The target is a TfoX N-terminal domain-containing protein from Euryarchaeota.

Target sequence: MPFYTETESQQVREKFEEIVLPWPEVTKKKMFGSPTYSARGTIFAMLVNGGIILSQLDEAQKAALLSGTDAEYFVAHGRVIKKWVLIRIQDTGEVERFIPFIEASYHRAMK

Starting nanobody, numbered sequentially along the chain: QVQLQESGGGLVQAGGSLRLSCAASGNISSIDFMGWYRQAPGKEREFVAAIAINGWTNYADSVKGRFTISRDNAKNTVYLQMNSLKPEDTAVYYCASEDGDYWGQGTQVTVSS

This is the structural model for those sequences.
């Protein structure tokens, strides 16, 4: 099961990039075939099919996402990967709904 | 710290097969994604294949259907089965971990026509 394809995720990627690429010191690269975004060399987001992974949220921000949305931890073989939180994005309109969390991950990467 | 050790490179005729291995050691609890990049002389390093700890995989278009990545979590080892090799696959193959900027030393794959 691929974790990113342009066929499925191009529109979400374009909307996400419209928001974050103007932010200071943001760089984009593909890591393992997925668009990955860093601020000052620290990864703050990665796109996957069906959503956005945020990597720099603090515990309160993760708790708010997990309790108030269908966001989830990245789970593998029964193990929870607590540093990664997956935000579910079903269409491009939902990206703006999560800007506060995307921005929080970015700001922590900028520290 | 994570250390990555590649093995399995070599010389093979076009149409042949090779299997690369990458063993991870050190603080391996931080390894969520592992994969392969390759670099041919005079070219930029390019993505080949990756596998997430949850079993999700990605492949470059140029290797889809010919290469298969797999993972043995008990051994912390990732494998790249390369079938139907072409001269264009000639490169140094590097194992990489996404959680840190860790790279192996590389293993040479040479495909003769």
């Amino acid at each position: 099961m691929p974790f990113y394809t342009e066929t499925e995720s191009q529109q979400v990627r374009e909307k996400f990039e419209e928001i974050v690429l103007p932010w200071p010191e943001v760089t984009k690269k593909k890591m393992f075939g997925s668009p990955t975004y860093s601020a000052r060399g620290t990864i703050f987001a990665m796109l996957v099919n069906g959503g956005i992974i945020l990597s720099q949220l603090d515990e309160a921000q993760k708790a708010a996402l997990l309790s108030g949305t269908d966001a989830e931890y990245f789970v593998a073989h029964g193990r929870v990967i607590k540093k990664w939180v997956l935000i579910r994005i079903q269409d491009t309109g939902e990206v703006e709904r999560f800007i506060p969390f995307i921005e929080a991950s970015y700001h922590r990467a900028m520290k | 710290q994570v250390q990555l050790q590649e093995s399995g490179g070599g010389l093979v005729q076009a149409g042949g097969s090779l299997r690369l291995s990458c063993a991870a050691s050190g603080n391996i609890s931080s390894i969520d994604f592992m994969g392969w990049y390759r670099q041919a002389p005079g070219k930029e390093r390019e993505f080949v294949a990756a596998i997430a700890i949850n079993g999700w995989t990605n492949y470059a278009d140029s290797v889809k259907g010919r290469f298969t990545i797999s993972r043995d979590n008990a051994k912390n080892t990732v494998y790249l089965q390369m079938n139907s090799l072409k001269p264009e696959d000639t490169a140094v193959y590097y194992c990489a971990s996404e959680d840190g900027d860790y790279w192996g030393q590389g293993t040479q794959v040479t495909v003769s026509s």

All structures and outcomes described here come from structure prediction, and binding has not been measured.

## Trial 1: A50V

A50V, in the binder's CDR2, ranks worse than the starting design, which remains the template. The alanine sits against target F3 and F32, whereas the valine variant cannot be docked with confidence. There may be too little room beside these rings for a branched side chain.

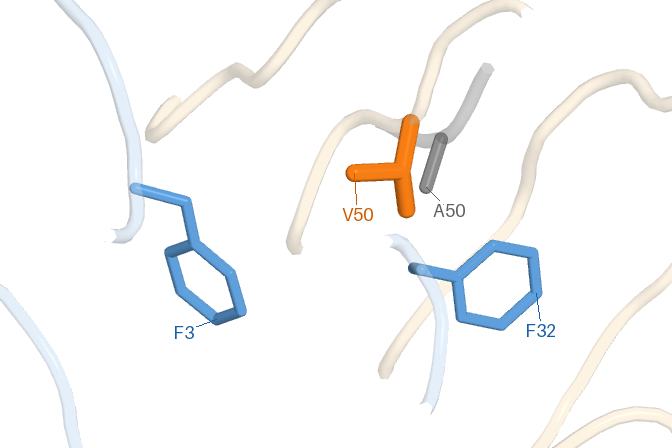
Binder substitution A50V beside target F3 and F32, with the old side chain gray, the new one orange and target residues blue. These views use one predicted model apiece and draw its polar contacts as dashes; the discussion ignores those that don't recur across predictions.

## Trial 2: W56Y

Computed binding goes down with W56Y, also in CDR2, and the template is kept. The tryptophan covers target M1, F3 and F74. Tyrosine's hydroxyl may suit this nonpolar patch poorly, but the variant yields no reliable complex to examine.

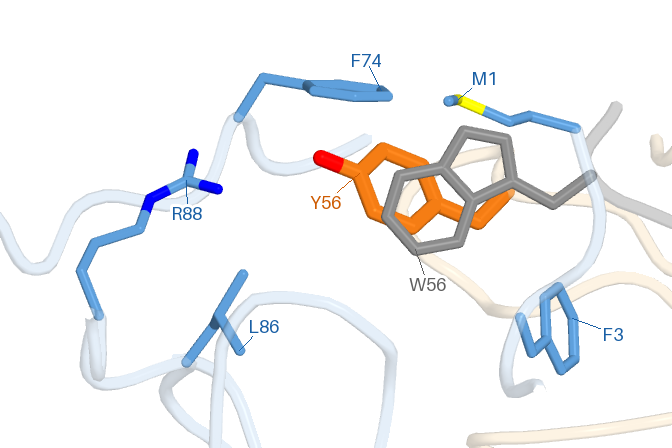
W56Y near target M1, F3 and F74.

## Trial 3: S97Y

The CDR3 substitution S97Y underperforms in silico and is dropped. The serine only grazes target F32. With tyrosine, the binder's placement becomes uncertain, possibly because the ring crowds this edge of the interface.

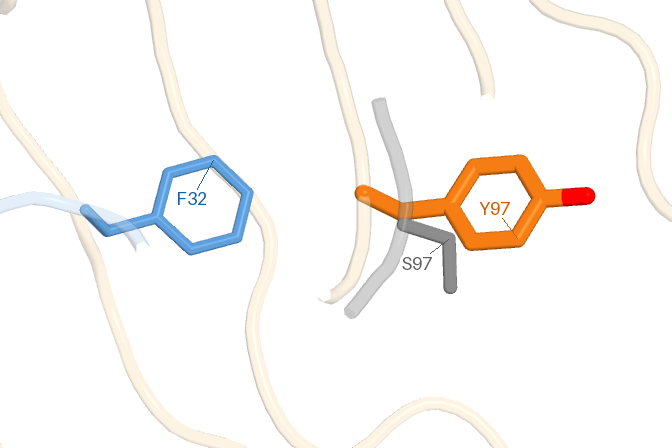
S97Y beside target F32.

## Trial 4: I31Y

I31Y, in CDR1, ranks better and becomes the template. Neither side chain makes a lasting contact with the target. Elsewhere, binder T57 gains a backbone-to-backbone hydrogen bond with target F3, and binder N54 loses contact with target A76. The benefit may be indirect, as the contacts at position 31 do not explain it.

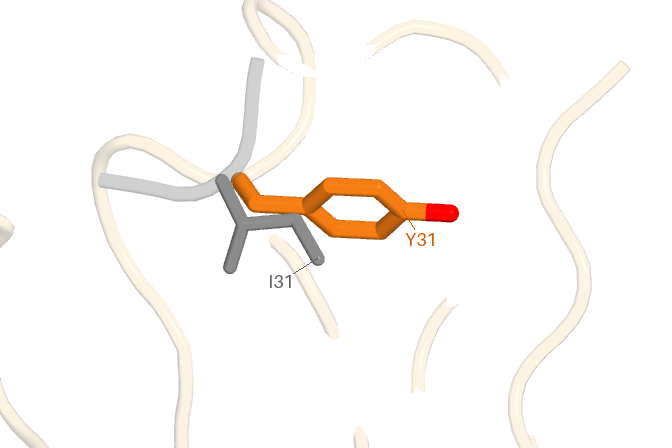
I31Y, with no target residue close enough to be drawn.

## Trial 5: I53V

With I53V in CDR2, computed binding goes down sharply, so the template stands. Valine is one carbon shorter but still meets target A76 and I81. Binder W56 gains contact with target F74, while the salt bridge between binder E98 and target K83 disappears. That distant loss may matter more than the local trimming.

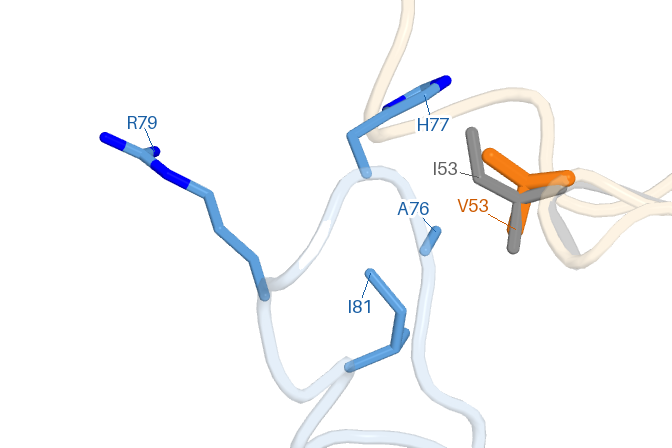
Binder I53V near target A76 and I81.

## Trial 6: D32I

D32I, in CDR1, outperforms the template in silico by a wide margin and replaces it. The aspartate lies against target W84 and hydrogen-bonds to it. Isoleucine gives up that bond but nestles among target F74, I81, K83 and W84. This largely nonpolar site probably favors a hydrocarbon over a carboxylate, which is costly to strip of water.

Nearby, binder S29 reaches target I81, and the backbone of binder S30 hydrogen-bonds to target K83. Binder F33 trades contact with target F74 for contact with target F3.

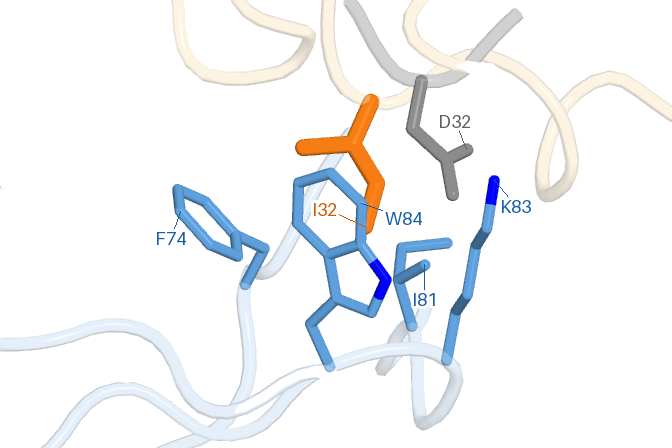
D32I among target F74, I81, K83 and W84.

## Trial 7: F33L

Computed binding is about the same with F33L in CDR1, and the template is retained. The phenylalanine contacts target F3, F32, M46, I53 and W84, and leucine keeps all but target I53. Binder S29, W56 and N73 lose contact with target I81, V48 and H77, respectively. The pocket appears to need hydrophobic bulk more than an aromatic ring.

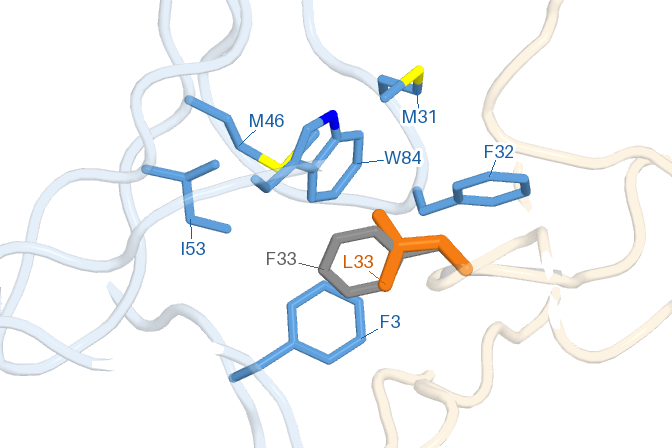
F33L among target F3, F32, M46, I53 and W84.

## Trial 8: I28D/F33W/T57Q

I28D/F33W/T57Q ranks far worse and is discarded. In the template, binder I28 brushes target R79, F33 fills its hydrophobic pocket, and T57 forms main-chain hydrogen bonds with target M1 and F3. The variant has no dependable binding orientation. Tryptophan could overfill the pocket, but none of the substitutions is tested alone.

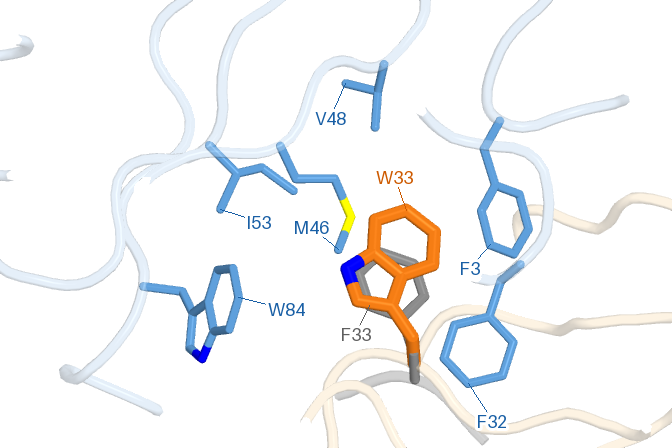
F33W near target F3, F32, M46, V48, I53 and W84.

## Trial 9: I53V/W56L/G100E

Computed binding goes up with I53V/W56L/G100E, and all three substitutions enter the template. Binder V53 keeps the isoleucine's contacts with target F74, A76 and I81. At binder position 56, tryptophan touches target F3, V48 and F74, whereas leucine rests on M1 and F3. In CDR3, G100 has no persistent contact, but E100 forms a salt bridge with target K29 and lies along target M31.

Binder N73 gains a hydrogen bond to target H77, while binder S29, I32 and F33 lose contact with target I81, K83 and W84, respectively. The new charge pair is a plausible contributor, though its effect is not isolated. I53V, harmful alone in an earlier template, is accommodated in this combination.

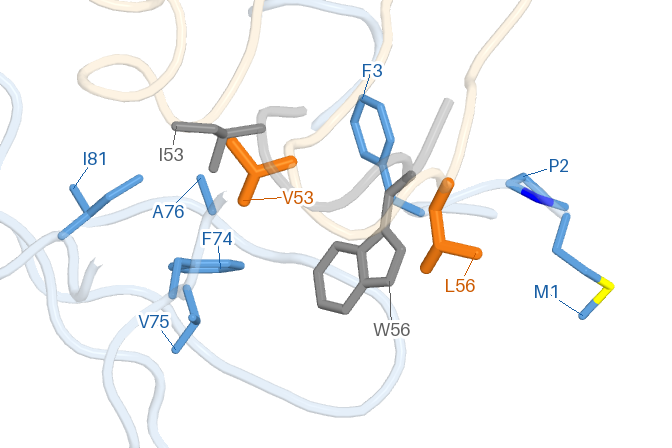
W56L and I53V near target M1, F3, F74, A76 and I81.

## Trial 10: A50M/L56P/T57V

The CDR2 combination A50M/L56P/T57V underperforms badly in silico and is not adopted. Binder A50 normally abuts target F3 and F32, L56 meets M1 and F3, and the T57 backbone bonds to that of M1. No trustworthy complex emerges for the variant. Methionine may be too large, consistent with A50V, and proline may distort the backbone, but their effects cannot be separated from each other or from T57V.

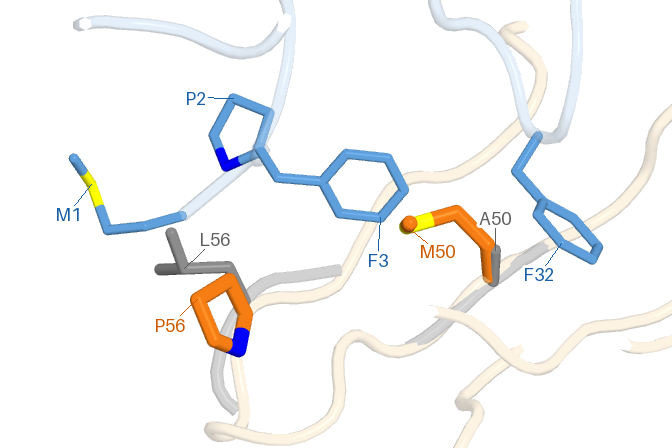
L56P and A50M near target M1, P2, F3 and F32, with the variant laid onto the template's pose.

## Trial 11: S29K

S29K, in CDR1, ranks level with the template, which is kept. The serine lightly touches target A76, H77 and I81. Lysine brings a positive charge close to target R79, and binder V53 loses contact with target I81. Any repulsion seems inconsequential, perhaps because water screens it at the interface rim.

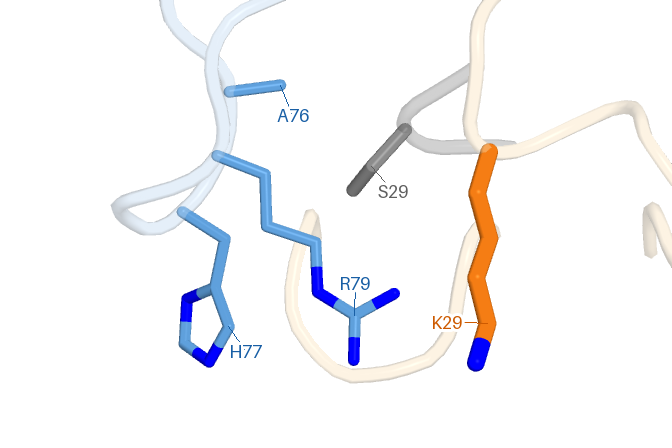
S29K near target A76, H77 and R79.

## Trial 12: E98S

E98S, in CDR3, makes computed binding go down steeply and is rejected. The glutamate lies against target M31, K83 and W84 and forms a salt bridge with K83. Serine, short and neutral, only skims target M31, F32 and W84. The salt bridge from binder E100 to target K29 also disappears, as does the contact of binder V53 with target I81. Glutamate's reach and charge probably help anchor CDR3.

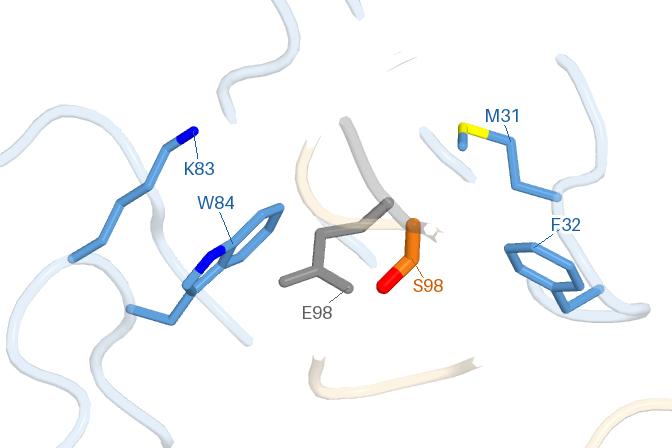
E98S near target M31, F32, K83 and W84.

## Trial 13: S29G

S29G leaves computed binding essentially unchanged and is not carried forward. Glycine keeps the serine's faint contacts with target A76 and I81, but not H77. Binder I32 and F33 regain target K83 and W84, respectively, while binder N73 loses its hydrogen bond to target H77. These shifts may offset one another.

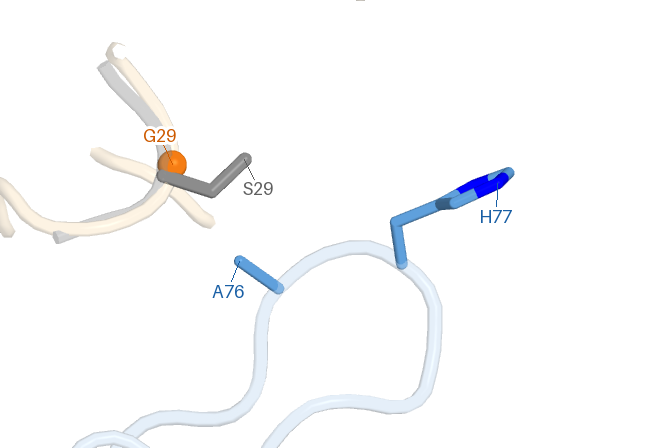
S29G near target A76 and H77.

## Trial 14: S29A

S29A performs much like the template in silico, so serine stays. Alanine likewise grazes target A76 and I81 and loses the slight contact with H77. Together with the lysine and glycine variants, this suggests that the side chain at binder position 29 contributes little.

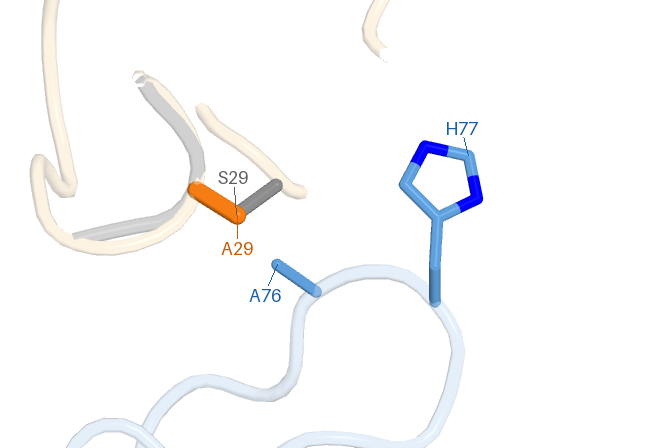
S29A near target A76 and H77.

## Trial 15: S30W

S30W, in CDR1, ranks worse, and the template is unchanged. The serine makes glancing contact with target R79, I81 and K83. Tryptophan settles against R79, and binder F33 regains target W84. These added contacts do not account for the decline.

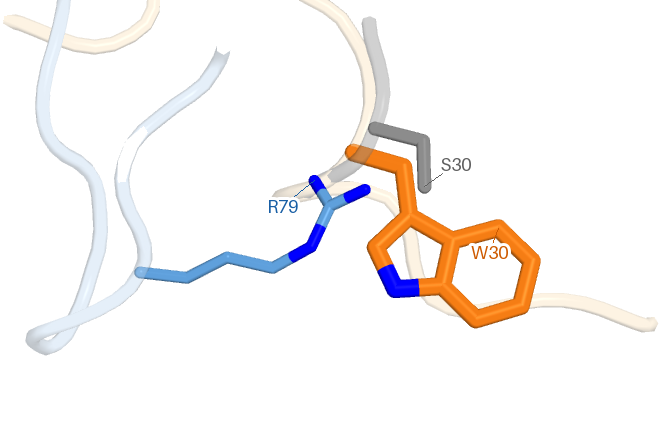
S30W beside target R79.

## Trial 16: L56F

L56F, in CDR2, ranks about the same and is not taken up. Phenylalanine keeps the leucine's contacts with target M1 and F3 and adds P2, while binder V53 loses target I81. Either hydrophobic side chain seems adequate against the target's N-terminus.

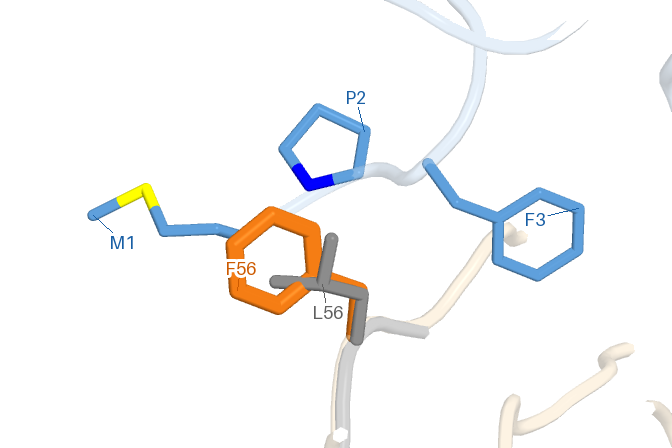
L56F near target M1, P2 and F3.

## Final design and target preferences

The best design carries I31Y/D32I/I53V/W56L/G100E. It ranks far better than the starting nanobody, and its interface is predicted with confidence.

Final sequence: QVQLQESGGGLVQAGGSLRLSCAASGNISSYIFMGWYRQAPGKEREFVAAIAVNGLTNYADSVKGRFTISRDNAKNTVYLQMNSLKPEDTAVYYCASEDEDYWGQGTQVTVSS

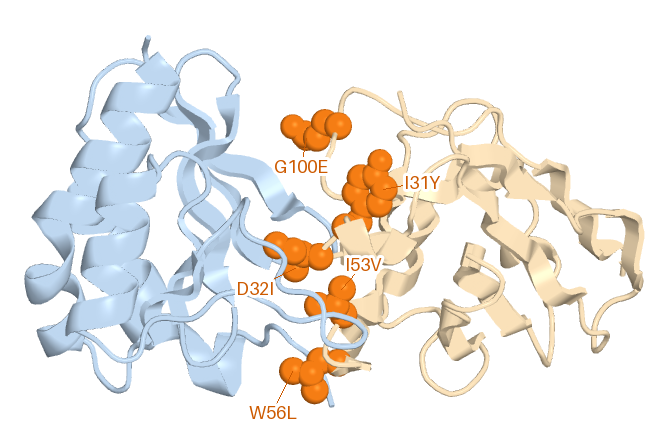
The final complex, with the target pale blue, the binder pale orange and side chains that differ from the start as orange spheres.

The predictions favor a hydrophobic center around target F3 and F32, formed by binder F33, Y37, F47, A50, A52 and A96. Within it, position 50 does best as a small alanine, and position 33 accepts phenylalanine or leucine. Alongside, isoleucine at binder position 32 is strongly preferred to aspartate against target F74, I81 and W84. An aliphatic residue at binder position 53 covers target A76 and I81, although valine's suitability depends on context. Leucine or phenylalanine at binder position 56 suits target M1 and F3, and tyrosine at position 31 helps without direct contact.

Polar contacts frame this center. Binder Y37, T57 and N58 hydrogen-bond to the target backbone, and N73 to target H77. Glutamates at binder positions 98 and 100 pair with target K83 and K29, with direct evidence of importance only for E98.

The predictions argue against enlarging binder A50, replacing E98 with a short neutral residue, placing tyrosine at position 56 or 97, or placing tryptophan at position 30. Binder position 29 tolerates every substitution tried but gains from none.